# Side-chain substitutions in a minibinder against a ferritin-like protein

The target was a ferritin-like domain-containing protein, represented by a sequence that may cover only one domain. Its site consisted mostly of helical surface, where nonpolar side chains lay among charged ones, together with a short loop near the N-terminus.

Target sequence: MENSATLSNTMYDILKVIGRHAKFLYDTTDTYIEDAEKANKKQLADTWRKIKSDKLCHVNLLKDALENEIYGR

Starting minibinder, 79 residues: SPEEEAEAAEQKRTIHEIKKTVIRLSQLASDPGVDPADLARAIDRLKDLSSRLSPKMAALKPDLTEFIGAYSARLAKLQ

Predicted complex (target, then binder):
């Protein structure tokens, strides 16, 4: 039993997924929205905006999970 | 040994602060009214904490590098 006092496998998993979502949110998605706008593909740009919103919700769920691991159950 | 115990305790505190800083970064990046200076300070804090991880925690470092890069991209758009 290894991880009540250290970073557990579940905590690695949470941090990894938050980072990958953040990369998509803050490094990738706005570029895709800009590309779609430049191509005059408004519906595609709106699709990326919806996906961005969903990813923000996922990050918040994972942030709450991380808070529970640190401060409570 | 006492020295090993002291290092383990320091790494435990460092990991705890990393978790808190990740939570803080998530909150700051999602806030449309964020002060870019606050975000920049939190990014610098995470860089400092990452630099203090022992080789035993090397598995965490690639994830932290990716995390730092993502929030730096957010910061660049705010400036």
């Amino acid at each position: 039993m290894e991880n009540s006092a250290t970073l557990s496998n579940t905590m690695y998993d949470i941090l990894k997924v938050i980072g990958r979502h953040a990369k998509f949110l803050y490094d990738t998605t706005d570029t895709y929205i800009e590309d779609a706008e430049k191509a005059n593909k408004k519906q595609l740009a709106d699709t990326w905006r919806k996906i961005k919103s969903d990813k923000l919700c996922h990050v918040n769920l994972l942030k709450d999970a991380l808070e529970n691991e640190i401060y409570g159950r | 040994s006492p020295e090993e115990e002291a290092e383990a305790a320091e790494q435990k505190r460092t990991i705890h602060e990393i978790k808190k800083t990740v939570i803080r970064l998530s909150q700051l990046a999602s806030d449309p009214g964020v002060d870019p200076a606050d975000l920049a300070r939190a990014i610098d804090r995470l860089k400092d904490l990452s630099s203090r991880l022992s080789p035993k925690m090397a598995a965490l470092k690639p994830d932290l590098t990716e995390f730092i890069g993502a929030y730096s991209a957010r910061l660049a758009k705010l400036q």

Helix 1 of the binder lay against target residues including M11, L15, I18, K63, L66 and I70, while helix 3 followed the target from L7 and Y12 to D30. All structures and binding effects described here were computed, and would need confirmation by experiment. Each candidate was made from, and compared with, the best design up to that point, called the reference.

## K12M/S30N

Under K12M/S30N, predicted binding to the target was worse. Both positions lay in binder helix 1, where K12 had rested on target A5 and S30 had only grazed target Y26 and L56. The candidate could not be placed reliably on the target, so neither substitution could be singled out. The starting design remained the reference.

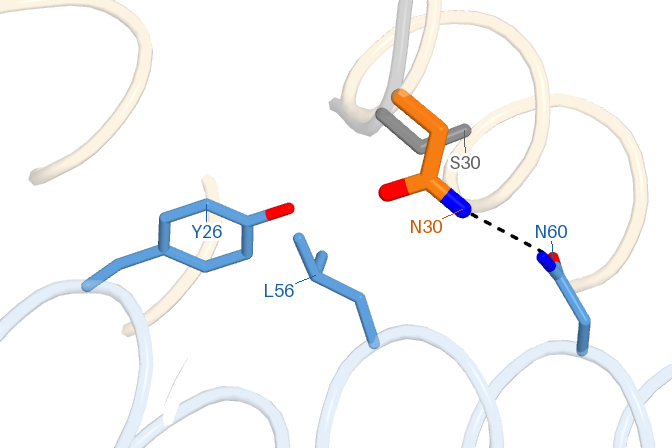
Binder S30N near target Y26, L56 and N60, with the old side chain in gray, the new one in orange and target residues in blue. In every panel, a dashed line is a polar contact in that particular model; some don't hold up in repeat predictions, and the text doesn't count them.

## E66F

The binder was modified through E66F, and its predicted affinity fell. In helix 3, E66 had packed against target K23, whereas no dependable arrangement emerged for the phenylalanine variant. An aromatic ring may have been a poor replacement for a flexible, polar side chain beside this charged surface. E66 was retained.

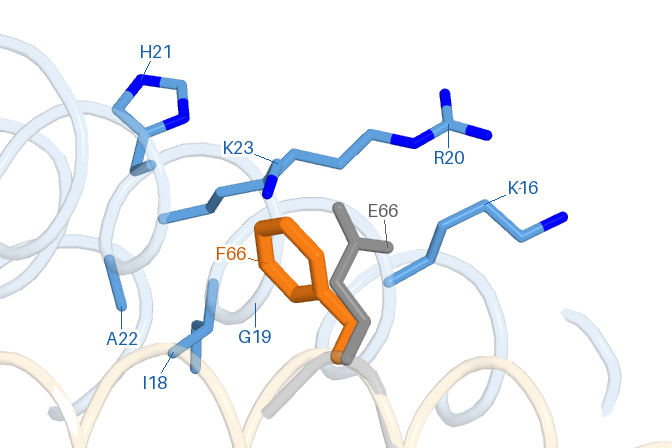
Binder E66F, laid onto the earlier design's pose, near target G19, R20 and K23.

## F67I

When edited by F67I, the binder was predicted to bind much more strongly. F67, in helix 3, had contacted target I18 and G19, and isoleucine kept only the I18 contact. Elsewhere on the helix, however, binder D63 gained a salt bridge to target K16, binder E66 reached target G19, and binder K77 formed a hydrogen bond to the backbone of target Y26. The smaller side chain plausibly let the whole helix settle more closely. This candidate became the reference.

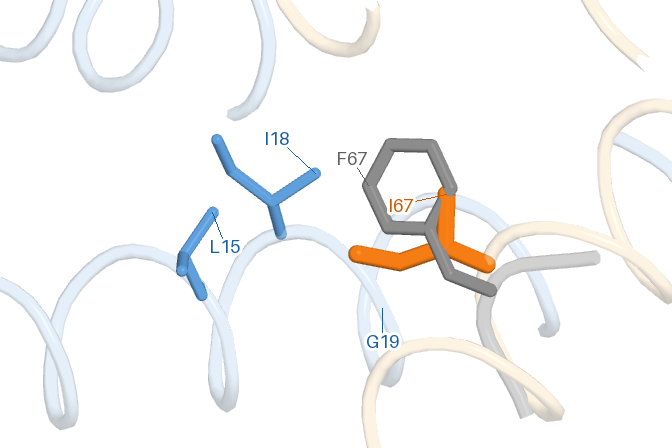
Binder F67I beside target L15, I18 and G19.

## E66K/A73E

Swapping in E66K/A73E gave a far weaker binder in the predictions. In helix 3, E66 had lain across target G19, R20 and K23, and A73 against target D27. The candidate's placement was uncertain. Each substitution would have brought like charges together, so repulsion was a possible cause, but their effects were not separated. Neither was kept.

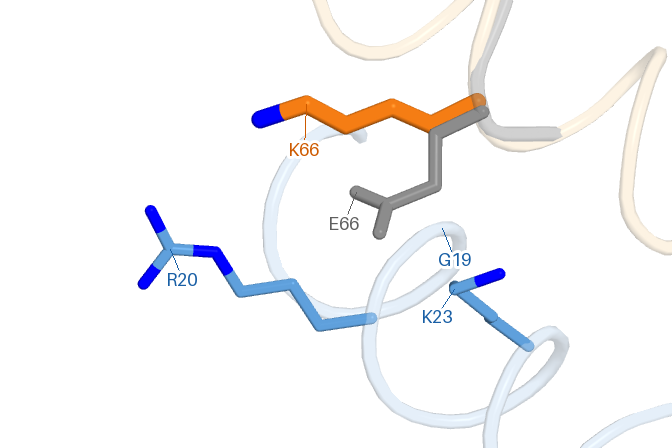
Binder E66K, superimposed on the earlier design's pose, with target G19, R20 and K23.

## E66R

E66R left the predicted strength of the interaction essentially alone. Arginine covered target G19, R20 and K23 as glutamate had, although its positive charge came close to that of R20. Binder K19 also gained contact with target L66. Position 66 apparently tolerated either charge on a long side chain, which cautioned against blaming the preceding result on E66K alone. The reference was unchanged.

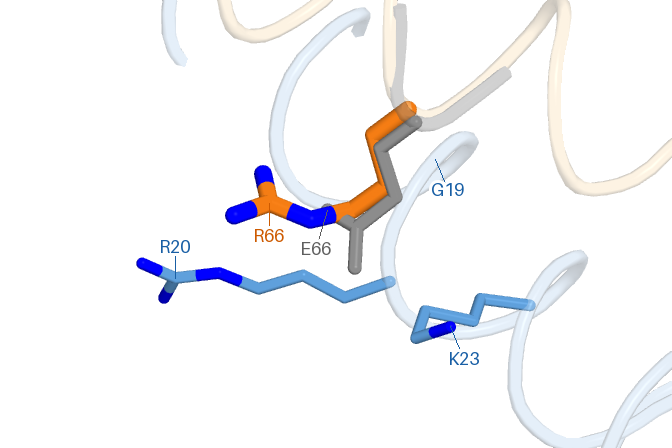
Binder E66R with target G19, R20 and K23.

## S30L/M57Y

Variant S30L/M57Y had lower computed affinity than the reference. Leucine turned the marginal contact at binder position 30 into packing against target L56. In the binder's loop, however, M57 had rested on target L7, and tyrosine gave this up for a faint touch on target Y12. That loss may have mattered, although a cost from the leucine could not be excluded. The pair was set aside.

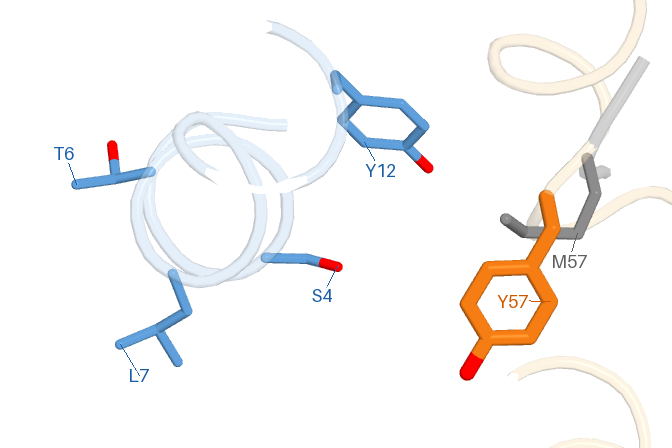
Binder M57Y near target T6, L7 and Y12.

## A29Y/K77L

Under A29Y/K77L, modelled binding was far worse. A29, in binder helix 1, had sat against target Y26, while K77, in helix 3, had bonded to that residue's backbone and formed a salt bridge with target D30. No trustworthy complex was obtained for the candidate. Crowding by the large tyrosine and loss of the lysine's polar contacts were both possible explanations, and neither substitution was carried forward.

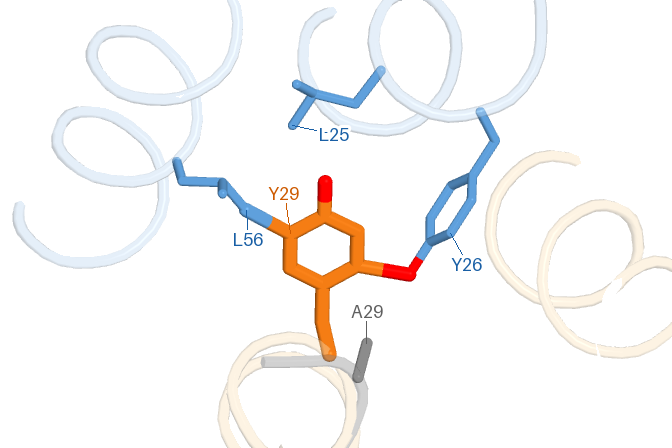
Binder A29Y near target L25, Y26 and L56.

## D63V

With the binder modified through D63V, its predicted affinity rose. The aspartate in helix 3 had formed a salt bridge with target K16. Valine gave up that pairing but packed against target Y12, L15 and K16, and binder K19 gained contact with target L66. Binder H16, L60 and I67 lost their packing on target I70, Y12 and I18, respectively. Covering nonpolar surface, which can include the stem of a lysine, appeared to be worth more here than pairing charges. D63V joined F67I in the reference.

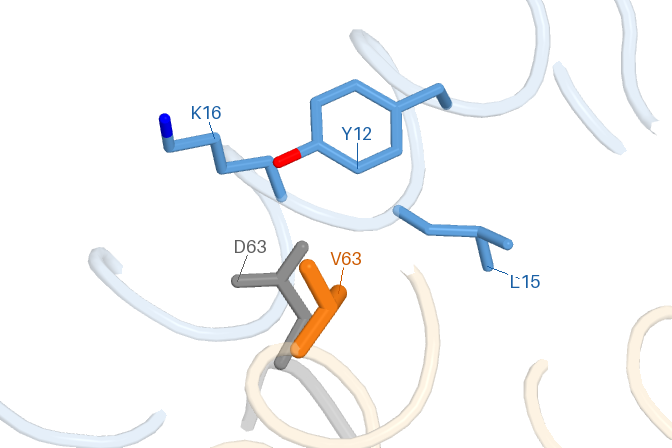
Binder D63V with target Y12, L15 and K16.

## A73I/K77M

Once edited by A73I/K77M, the binder was expected to bind less strongly. Isoleucine at position 73 contacted target D27, as alanine had. Methionine, a turn farther along helix 3, only brushed target Y26 and D30, losing the lysine's hydrogen bond and salt bridge. Added hydrophobic bulk may have suited this acidic patch poorly, though the cost could not be assigned to either position. Both substitutions were dropped.

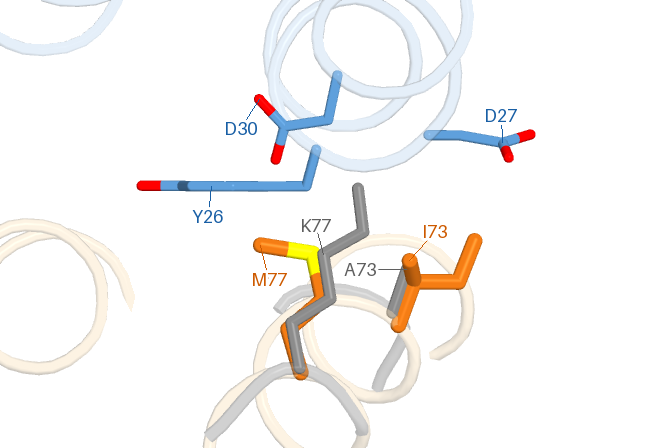
Binder A73I and K77M near target Y26, D27 and D30.

## S30W

Swapping in S30W produced a binder predicted to be weaker. Serine in helix 1 had scarcely reached target Y26 and L56, whereas tryptophan packed against L56. The contacts alone did not explain the decline, although the rigid ring may have been awkward to accommodate. Serine stayed.

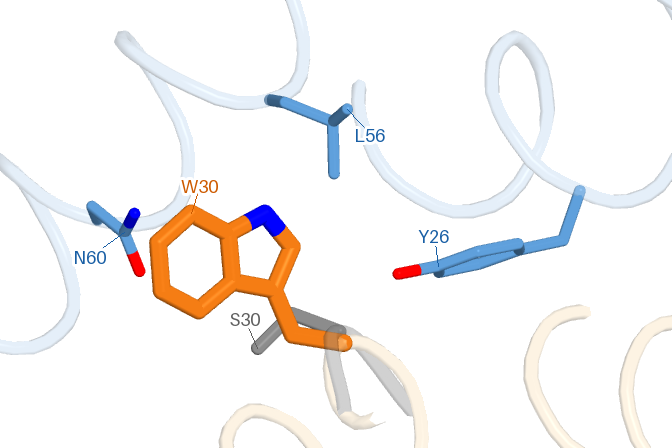
Binder S30W with target Y26, L56 and N60.

## H16M/I23R

The effect of H16M/I23R was to weaken the modelled interaction. In helix 1, methionine packed on target I70, which histidine had only skimmed. Arginine kept the isoleucine's contacts with target K63, L66 and E67 and extended to I70, while binder K20 and Q27 gained packing on target I70 and K63, respectively. A charged group may have been costly over the nonpolar L66 and I70 of the target, but neither substitution was examined alone. The reference stood.

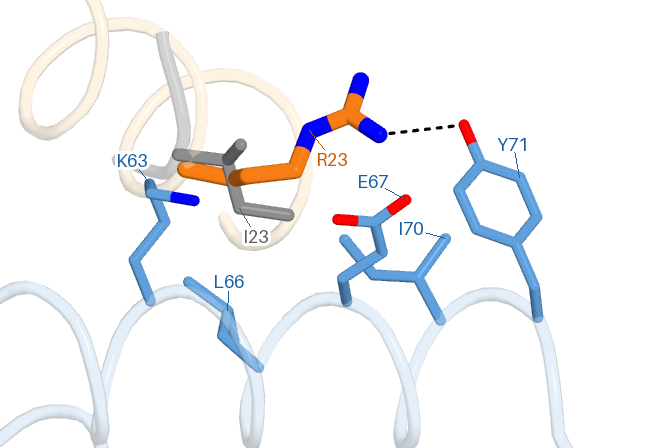
Binder I23R near target K63, L66, E67 and I70.

## Q27E

For variant Q27E, computed affinity was similar to that of the reference. Glutamine in helix 1 had made only glancing contact with target K63 and E67. Glutamate formed a salt bridge with K63 but also approached the negative E67, so attraction and repulsion may have cancelled. Binder I15 also gained contact with target L7. The substitution was not adopted.

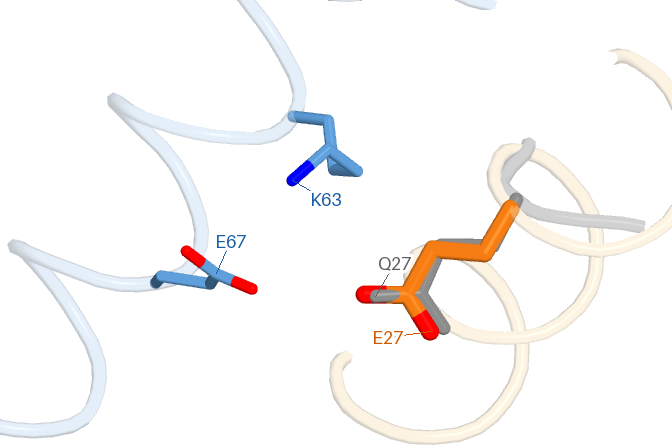
Binder Q27E with target K63 and E67.

## S30Q

Under S30Q, predicted binding was largely unaffected. Glutamine reached farther from helix 1 than serine, packing against target L56 and forming a hydrogen bond with target N60. Such bonds replace others made to water, which may explain the lack of a net gain. This flexible, polar side chain was better tolerated than tryptophan, but S30 was retained.

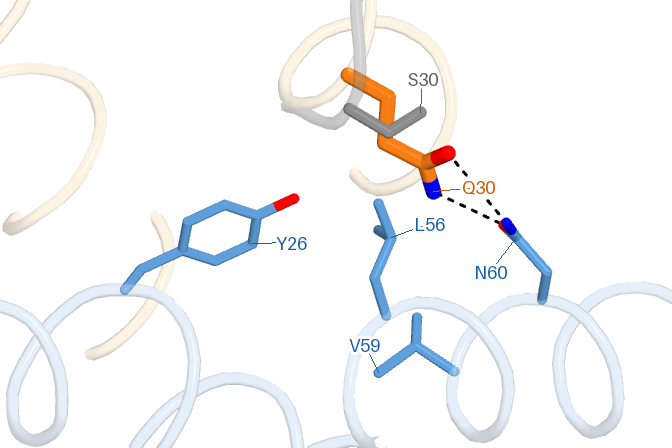
Binder S30Q near target Y26, L56, V59 and N60.

## Q27H

The binder was altered through Q27H, and its computed affinity held steady. Histidine made no persistent contact with the target, where glutamine had lightly touched target K63 and E67. There was apparently little to lose at this helix 1 position, and the reference was kept.

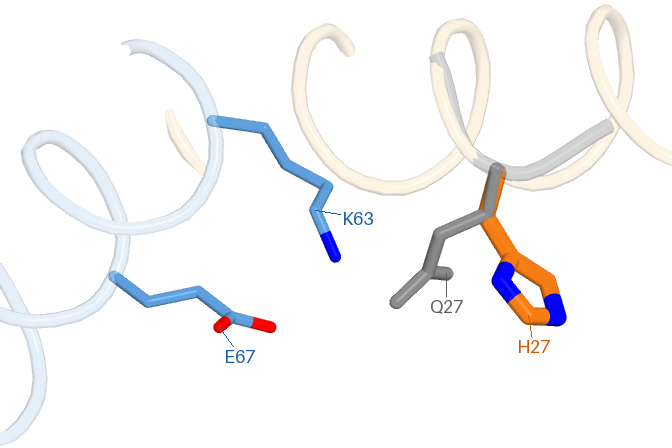
Binder Q27H near target K63 and E67.

## M57L

When edited by M57L, the binder was expected to bind about as strongly as before. Its loop methionine had lain against target T6 and L7, and leucine preserved only the L7 contact. An aliphatic side chain against L7 therefore seemed sufficient, consistent with the earlier tyrosine-containing candidate, which lost that contact and fared worse. M57 remained.

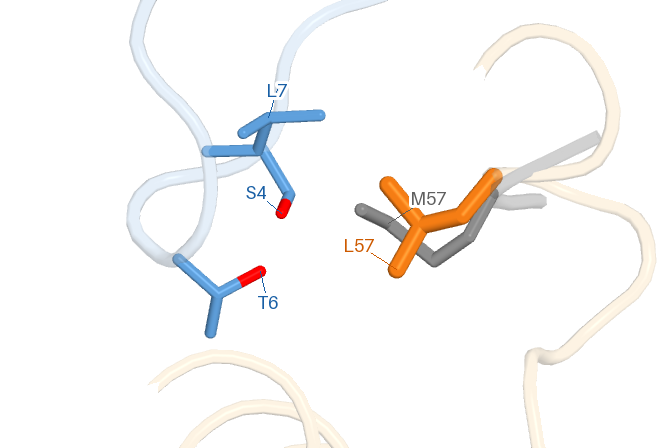
Binder M57L beside target S4, T6 and L7.

## K77E

Swapping in K77E left predicted binding much like that of the reference. Near the end of helix 3, glutamate lost both the hydrogen bond to the backbone of target Y26 and the salt bridge to target D30, and placed a like charge near D30. The contacts did not account for this tolerance. It suggested that loss of the lysine's bonds was not enough to explain the results of A29Y/K77L and A73I/K77M. K77 was kept.

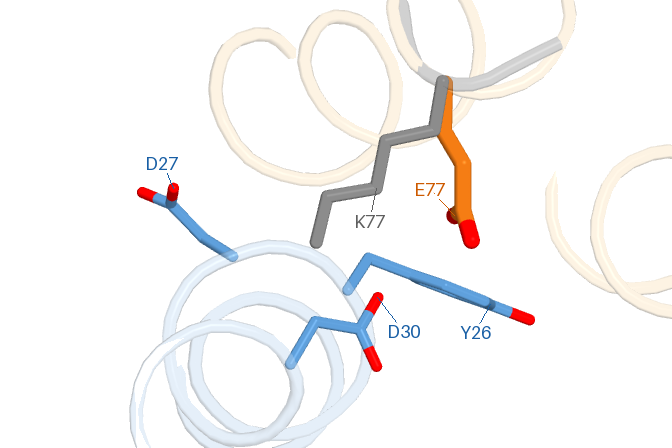
Binder K77E with target Y26, D27 and D30.

## Q27I

Q27I made no appreciable difference to the modelled binding strength. Isoleucine packed against target K63, which glutamine had only grazed. Acidic, aromatic and aliphatic replacements had thus behaved alike, suggesting that this helix 1 position contributed little. The reference again stood.

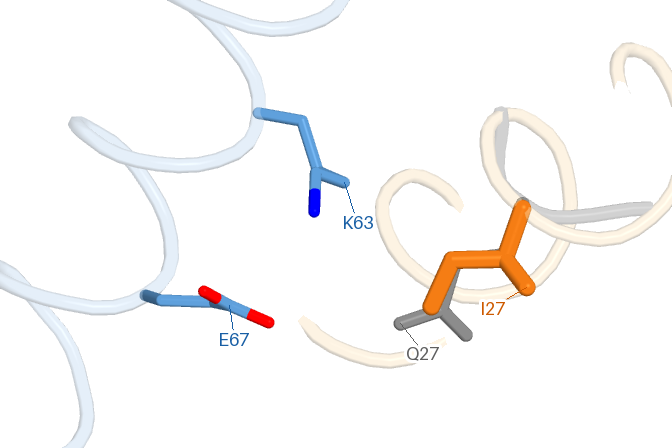
Binder Q27I beside target K63 and E67.

## K19A/S26I

Variant K19A/S26I had higher predicted affinity than the reference. In helix 1, alanine kept the lysine's contacts with target L66 and I70 but no longer reached target M11. Serine at position 26 had contacted only target K63, whereas isoleucine also engaged target I18 and V59. Binder I15 and Q27 gained packing on target L7 and K63, respectively. Fuller hydrophobic packing, removal of a charge from nonpolar surroundings, or both could have been responsible. The pair entered the reference together.

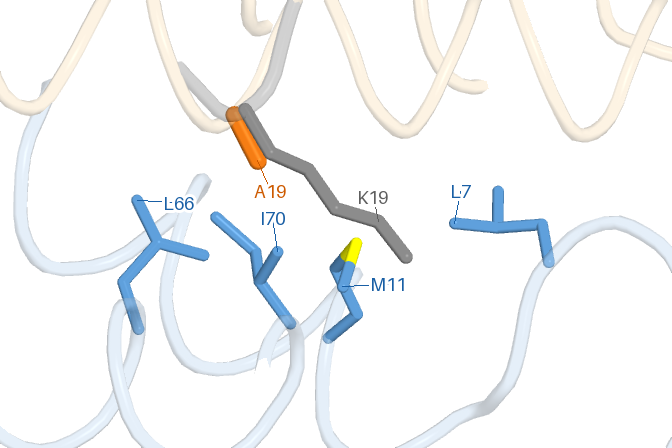
Binder K19A near target L7, M11, L66 and I70.

## Q11E

Under Q11E, computed binding was about the same. Glutamine in helix 1 had just reached target T6, and glutamate held no lasting contact with the target. The position appeared too peripheral for the added charge to matter, and Q11 was retained.

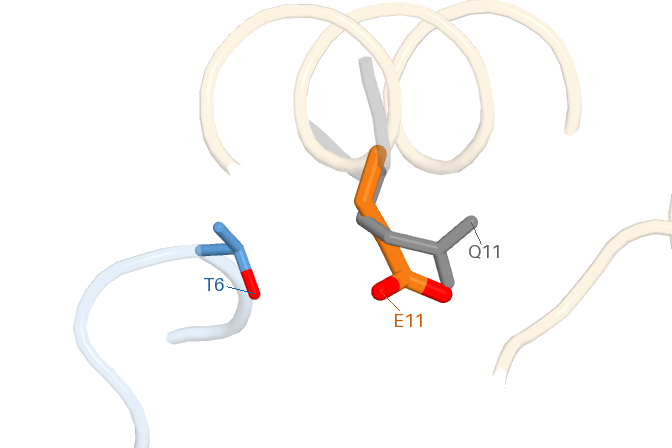
Binder Q11E near target T6.

## The design carrying K19A/S26I/D63V/F67I

The best design overall combined F67I, D63V and K19A/S26I. It was predicted to bind far better than the starting design, and its interface was modelled with confidence.

Final sequence: SPEEEAEAAEQKRTIHEIAKTVIRLIQLASDPGVDPADLARAIDRLKDLSSRLSPKMAALKPVLTEIIGAYSARLAKLQ

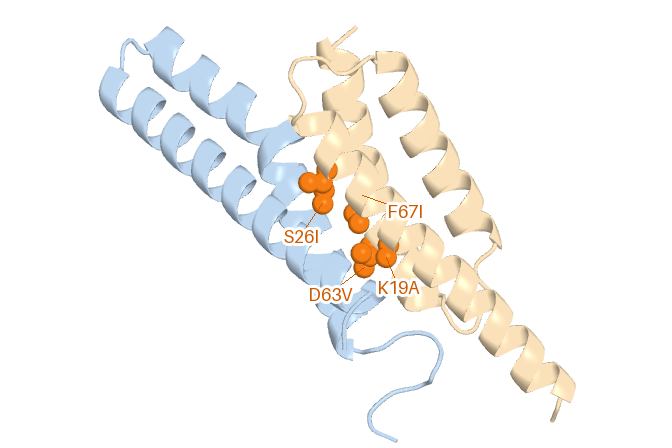
The whole final complex, with the target in pale blue, the binder in pale orange and the side chains that differ from the start as orange spheres.

## What the predictions favored

The predictions favored compact nonpolar side chains over the target's hydrophobic surface. The clearest evidence came from binder helix 3, where valine was preferred to aspartate at position 63, against target Y12, L15 and K16, and isoleucine to phenylalanine at position 67, ending against target L15 and G19. On binder helix 1, A19, V22, I23 and I26 covered a surface formed by target L15, I18, V59, L66 and I70, although A19 and I26 were supported only as a pair. In the binder's loop, either methionine or leucine at position 57 served against target L7. Binder A70, Y71 and R74 covered the patch around target A22 and Y26 but were never varied.

Binder positions 11, 27 and 77 tolerated the single substitutions tried, and position 66 accepted a long side chain of either charge. The predictions disfavored large aromatic residues at binder positions 30, 66 and 67. Less certainly, because the evidence came from paired substitutions, they favored keeping alanine at positions 29 and 73 and isoleucine at position 23. Overall, they rewarded well-fitted aliphatic packing at the center of the site more than added salt bridges or hydrogen bonds at its margins.